Q: What surface of the target, a TetR family transcriptional regulator, does this minibinder cover?

Target: MSPRPMARPGGRSARVQEAVHTAVRELESEVGRDALTVPLIAARAGVTPSTIYRRWGDLREVLSDVAVERLRPEAPPADHGDLATDLTTWAEHFLDEMTSPPGRAYLRDALLGDPDGTNAGQCSAYAADQVDVILARATERGERAPDVETVIDHVVSPMMYRILFRPSPLDAAYAHRLVAGLLDVARPASPQVDGEEAGEGAAPRGAGRR

Starting binder: MSRRNERRLETIKDIIKELEAEVERADDGEKEELKRFVEEEIEEVDEDDDDDDDDDREVNEAFKKYLNKILERLNQ

This is the structural model for those sequences.
Amino acid sequence: MSPRPMARPGGRSARVQEAVHTAVRELESEVGRDALTVPLIAARAGVTPSTIYRRWGDLREVLSDVAVERLRPEAPPADHGDLATDLTTWAEHFLDEMTSPPGRAYLRDALLGDPDGTNAGQCSAYAADQVDVILARATERGERAPDVETVIDHVVSPMMYRILFRPSPLDAAYAHRLVAGLLDVARPASPQVDGEEAGEGAAPRGAGRR
Amino acid sequence: MSRRNERRLETIKDIIKELEAEVERADDGEKEELKRFVEEEIEEVDEDDDDDDDDDREVNEAFKKYLNKILERLNQ
Repeated sequence: MSPRPMARPGGRSARVQEAVHTAVRELESEVGRDALTVPLIAARAGVTPSTIYRRWGDLREVLSDVAVERLRPEAPPADHGDLATDLTTWAEHFLDEMTSPPGRAYLRDALLGDPDGTNAGQCSAYAADQVDVILARATERGERAPDVETVIDHVVSPMMYRILFRPSPLDAAYAHRLVAGLLDVARPASPQVDGEEAGEGAAPRGAGRR
Repeated sequence: MSRRNERRLETIKDIIKELEAEVERADDGEKEELKRFVEEEIEEVDEDDDDDDDDDREVNEAFKKYLNKILERLNQ
């Protein structure tokens, strides 16, 4: 029985990454985000500062990688058996999470230390994957569903614009309007009866006019 | 994209530049401490070697190359 396993490609790298991520989370809780430094993180993780600089480049990039892992969804989206309910519930939780104090901090960190956009892409993938599960379930039940990119463009993107650039509070009603507008536009035209439904409030201009 | 890799290479060059300045100013006792530090850094790089990523290999080899030059200077 070996007292220490032999290093393999990815084995030590994965342990160093986990140790650094754990160190950041512990230290942030203990001394606050503004007190974090590479030497402090290295000491807690049991590595040298040069190891962190070689692997990440600087503190911002370490914090970006940690933030992306904290933003990873912990579970598949809720399944209520209904597209409108599932998508609305997901959008509500997304908005609530991303506007919470921890969510805003992780979003800021993820973006600030992301010179190549890789971490931004991963965050976008988290959302797309969650939405895709909802849409796949709906399709399997026989419901008509928009594609993932349409949901991203009409629900997630407007929410992200406001989260990032409009500091005023957002509420669940905003998420509800975006989803309702998307699903109303995606419905087939009414049968040949009388006129179409009036457009007030049911199909927001952005969701219906593209 | 290699903007992160460019930053990593720039950062290790800055570290080496500062270390070279320390070597230039060091007395005999400080040089022995610096030698041990550099040897430990080389060992850390060797343990951290990851064949799955060409960017990691490039950065690690560059850092180790500079460290070996410093070690040669300290052994003079």

A: A largely helical patch from Thr48 to Asp65, plus Arg12 and the loop bearing Pro115 and Asp116. Structures and binding effects alike are model predictions, untested by any assay. Each candidate is compared with the working design, replacing it only if better.

Q: How do the binder substitutions isoleucine 15 to tyrosine, glutamate 41 to glutamine and phenylalanine 63 to tyrosine fare?

A: Predicted affinity increases, making this the working design. The pose shifts. Tyr15, in helix 1, extends its reach from the target's Tyr53 to Ser50. Gln41 (helix 2) adds a hydrogen bond to target Thr48, and Tyr63 (helix 3) one to Ser50. Any of them could be responsible.

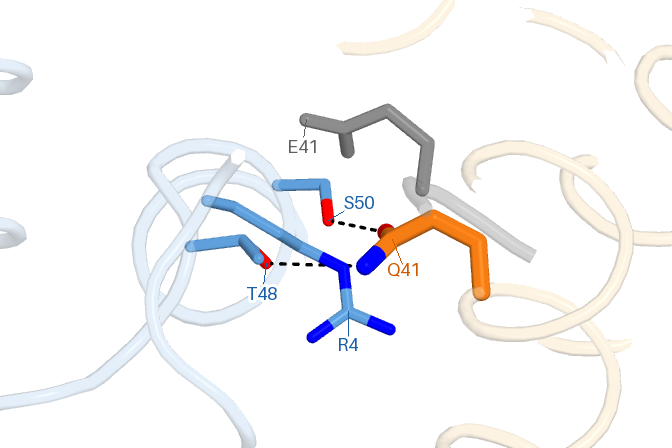
Glutamate 41 to glutamine near target Thr48 and Ser50, with the old side chain gray, the new orange and target residues blue. Each close-up shows one of several predicted models, with close polar atoms joined by dashes; the text goes by what most predictions agree on, which may be fewer bonds.

Q: Arginine 4 to serine, arginine 7 to asparagine and isoleucine 12 to valine?

A: This is a poorer predicted binder. In a shifted pose, positions 4 and 7 lose salt bridges to the target's Asp65 and Asp58, though Asn7 hydrogen-bonds to Glu61. Val12 keeps isoleucine's partners, so lost charge pairing may be the cost.

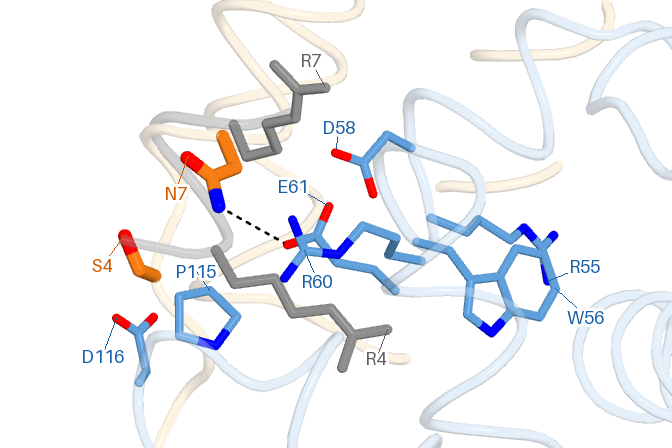
Arginine 4 to serine and arginine 7 to asparagine near target Asp58, Glu61 and Asp116.

Q: Leucine 19 to tryptophan, leucine 34 to tyrosine and aspartate 50 to glutamate?

A: Predicted affinity decreases sharply. None contacts the target steadily, before or after. Bulky rings might disturb the binder's own packing.

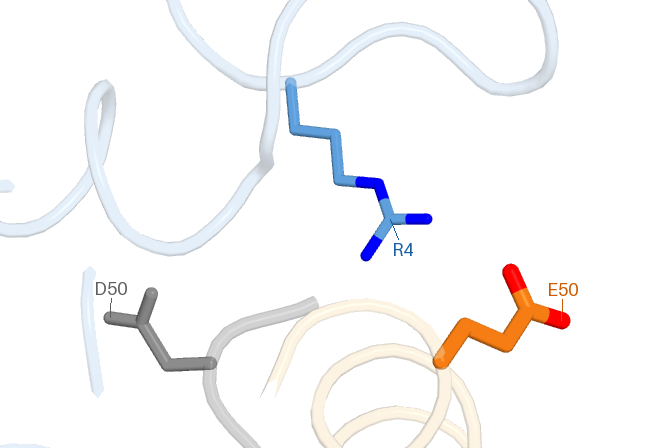
Aspartate 50 to glutamate near target Arg4, with the old binder overlaid on the new pose.

Q: Arginine 7 to lysine, aspartate 49 to glutamate and asparagine 60 to arginine?

A: The candidate scores below the working design. Lys7 loses the salt bridge to target Asp58, and Arg60 the hydrogen bond to target Arg54, whose charge may repel it. Position 49 stays off the interface.

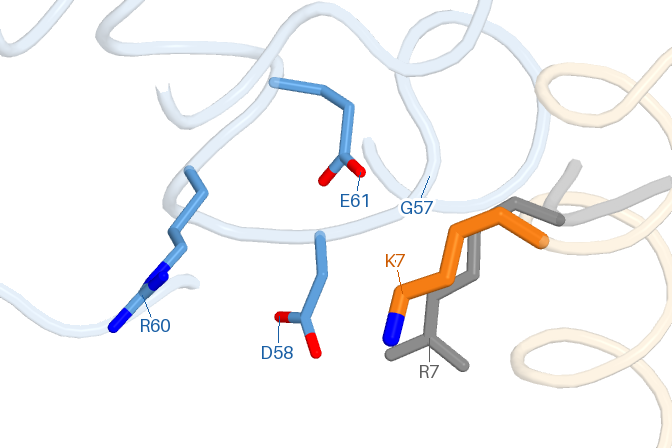
Arginine 7 to lysine near target Gly57, Asp58 and Glu61.

Q: Leucine 34 to tyrosine with glutamate 44 to leucine?

A: The pair is computed to be strongly unfavorable. No reliable pose emerges. Leucine cannot make Glu44's hydrogen bond to target Thr51, but Tyr34 may also contribute.

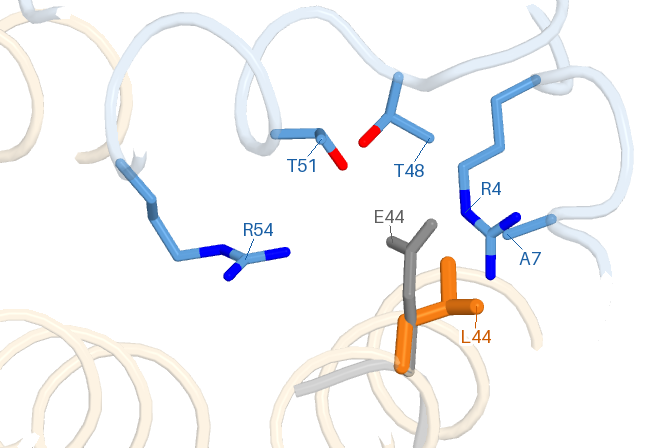
Glutamate 44 to leucine, overlaid on the earlier pose near target Thr51 and Arg54.

Q: Serine 2 to phenylalanine, arginine 7 to lysine and leucine 34 to phenylalanine?

A: It is predicted to bind more weakly. Lys7 keeps the bridge to target Asp58 here, and neither phenylalanine makes steady contact. Binder Arg3 leaves the target's Pro115 and Asp116, perhaps loosening helix 1.

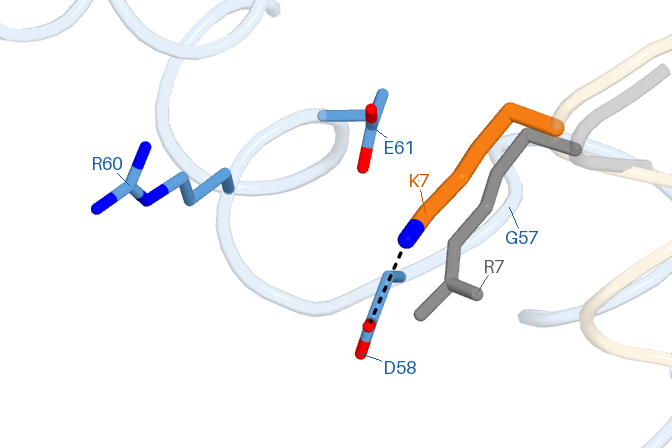
Arginine 7 to lysine beside target Asp58 and Glu61.

Q: Phenylalanine 37 to threonine and aspartate 49 to tyrosine?

A: This scores far below the working design. Phe37 only grazes target Thr48, and neither replacement makes steady contact. Binder Arg4 loses target Trp56 and Asp65, for no evident reason.

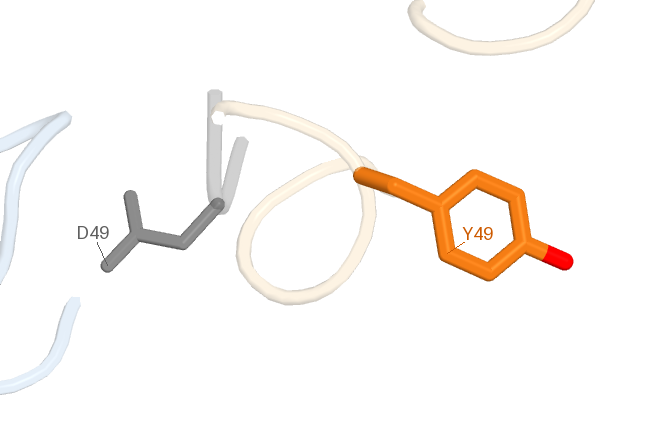
Aspartate 49 to tyrosine, with the old binder overlaid on the new pose and no target residue close enough to draw.

Q: Arginine 4 to lysine, glutamate 22 to alanine and glutamate 47 to proline?

A: The result is a much poorer predicted binder. Lys4 loses the bonds to target Trp56, Asp65 and Asp116 and nears the target's own positive Arg4. Position 22 makes no steady contact, while proline may distort helix 2, where Asp48 loses its bridge to target Arg54.

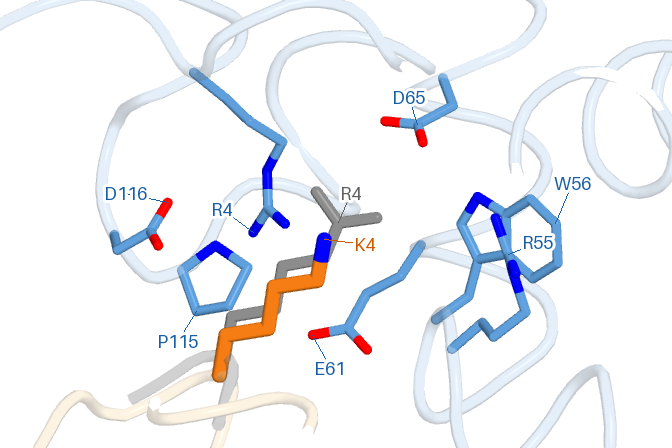
Arginine 4 to lysine near target Arg4, Trp56, Asp65 and Asp116.

Q: Glutamate 22 to methionine and tyrosine 63 to phenylalanine?

A: Predicted affinity decreases greatly. Phe63 still lies against target Ser50 and Arg54 but lacks the hydroxyl that bonds to Ser50. Met22 is off the interface, and the pose shifts, leaving the cause unclear.

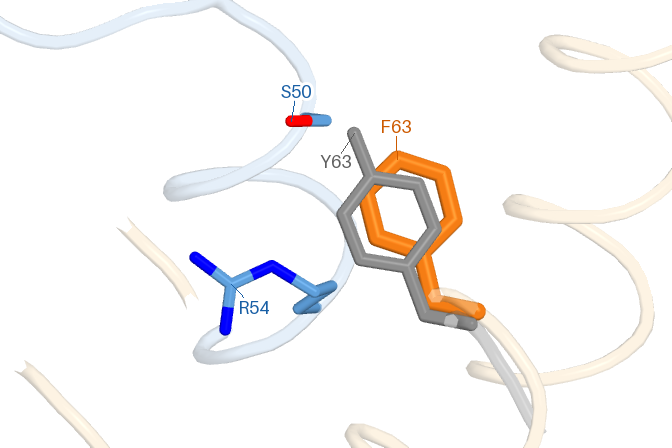
Tyrosine 63 to phenylalanine beside target Ser50 and Arg54.

Q: Leucine 19 to glutamate, leucine 34 to phenylalanine and glutamine 41 to phenylalanine?

A: These are computed to be highly unfavorable. The binder has no dependable placement. Phenylalanine cannot replace Gln41's hydrogen bonds to target Thr48 and Ser50, and changing the leucines may upset the fold.

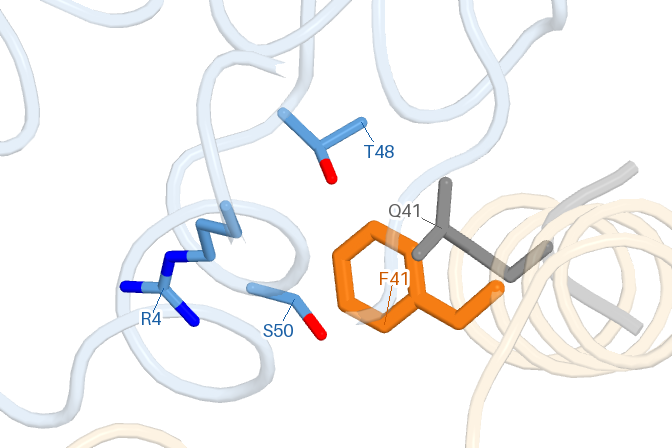
Glutamine 41 to phenylalanine near target Thr48 and Ser50.

Q: Glutamate 22 to leucine and glutamate 40 to phenylalanine?

A: The candidate is predicted to bind far more weakly. Neither glutamate has a steady target partner, and Phe40 merely brushes target Thr48. The pose shifts, and binder Arg3 leaves the Pro115 loop. The contacts do not reveal why.

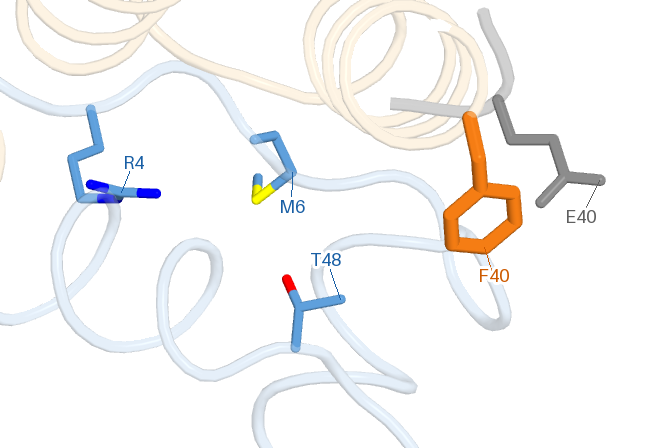
Glutamate 40 to phenylalanine near target Met6 and Thr48.

Q: Arginine 3 to glutamine and threonine 11 to alanine?

A: This is a better predicted binder and becomes the working design. Gln3 retains arginine's contacts with target Pro115 and Asp116. Ala11 loses a hydrogen bond to target Gly57's backbone but still rests against it and Tyr53. Alanine may stabilize helix 1; the contacts alone do not explain the gain.

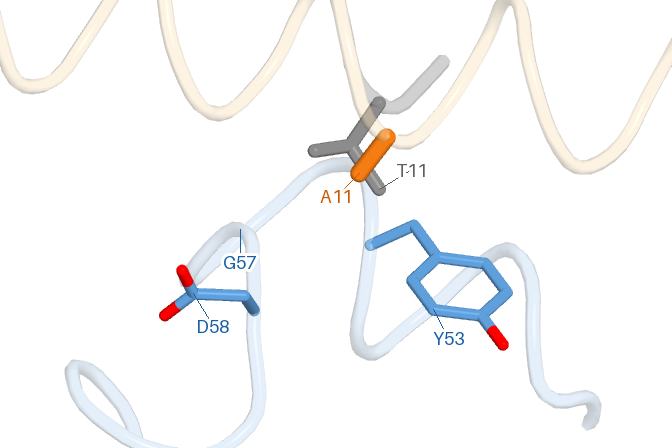
Threonine 11 to alanine beside target Tyr53 and Gly57.

Q: Arginine 7 to asparagine and glutamate 44 to asparagine?

A: Predicted affinity decreases. Position 7 trades contact with target Pro115 for a hydrogen bond to Glu61. Neutral Asn44 loses the salt bridge to target Arg12 and the hydrogen bond to Thr51, plausibly the greater cost.

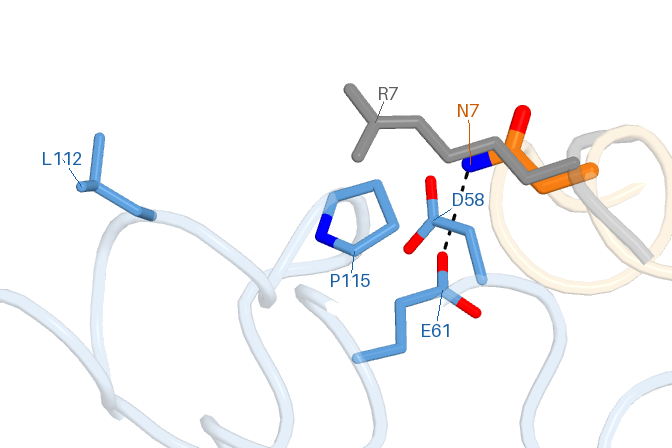
Arginine 7 to asparagine near target Glu61 and Pro115.

Q: Glutamine 41 to asparagine, glutamate 44 to valine and aspartate 53 to serine?

A: The set scores well below the working design. Shorter Asn41 keeps target Ser50 but loses Thr48, and the loop's Ser53 makes no steady contact. Val44 cannot bond to target Arg12 or Thr51, again suggesting that glutamate matters there.

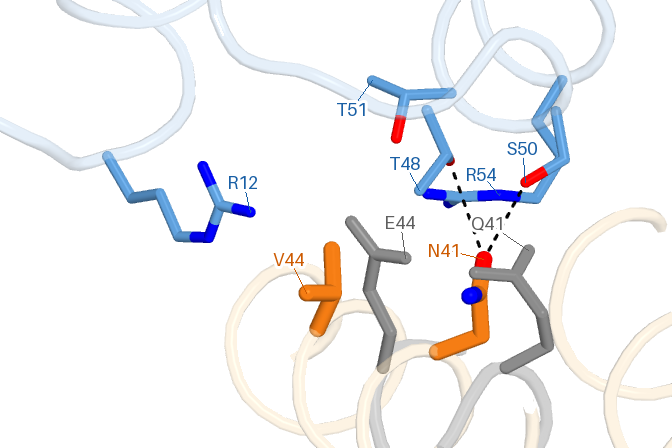
Glutamate 44 to valine and glutamine 41 to asparagine near target Arg12, Thr48, Ser50 and Thr51.

Q: Glutamate 6 to lysine and glutamine 41 to glutamate?

A: The pair is computed to be favorable and carries forward. Glu41 hydrogen-bonds to target Thr48 as well as Ser50, and binder Arg4 regains its bridge to Asp65. Lys6 has no steady partner, though its charge may suit the target's nearby acidic residues.

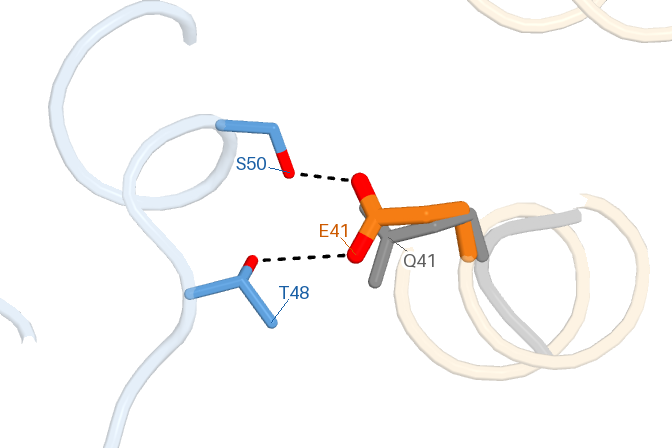
Glutamine 41 to glutamate beside target Thr48 and Ser50.

Q: Asparagine 5 to valine, arginine 7 to asparagine and tyrosine 63 to phenylalanine?

A: It is predicted to bind more tightly, and all three stay. Asn7 swaps a salt bridge with target Glu61 for a hydrogen bond, Phe63 keeps tyrosine's contacts, and Val5 is off the interface. Binder Arg8 gains contact with target Arg54. Asn7 and Phe63 also appear in poorer candidates, so their effects may depend on the accompanying substitutions.

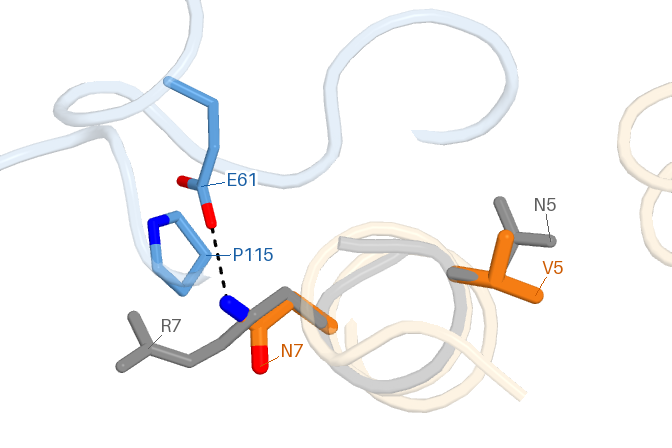
Arginine 7 to asparagine and asparagine 5 to valine, with target Glu61 and Pro115.

Q: Which design is best overall?

A: That candidate, which is a far better predicted binder than the start and has a confidently modelled interface.

Final binder: MSQRVKNRLEAIKDYIKELEAEVERADDGEKEELKRFVEEEIEEVDEDDDDDDDDDREVNEAFKKYLNKILERLNQ

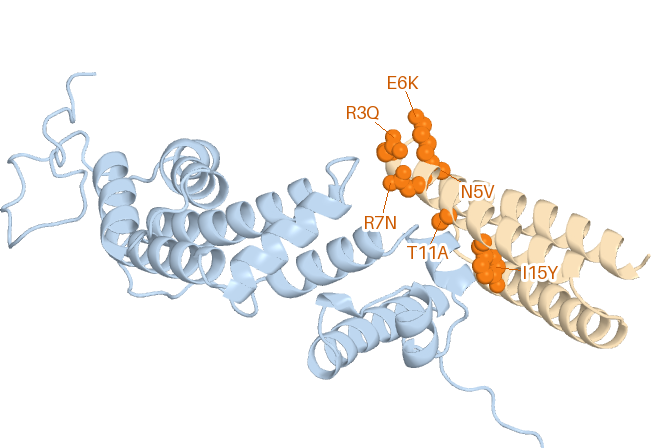
The final complex, target pale blue and binder pale orange, with side chains differing from the start as orange spheres.

Q: What does this target want from a binder?

A: The predictions favor nonpolar and aromatic side chains (Ala11, Ile12, Tyr15, Val45, Val59, Phe63) over the target's Ser50, Tyr53 and Arg54, with Arg8 and Asn60 hydrogen-bonding to Arg54. They favor acidic Glu44 and Asp48 facing the target's arginines, and a long hydrogen-bonding side chain at 41 for Ser50. In helix 1, Arg4 pairs with target Asp65, Asn7 with Glu61, and Gln3 with the Pro115 loop.

Although no substitution is isolated, the predictions disfavor replacing Arg4 or Glu44, putting proline in helix 2, and altering Leu19, Glu22 or Leu34, even though those three lie off the interface.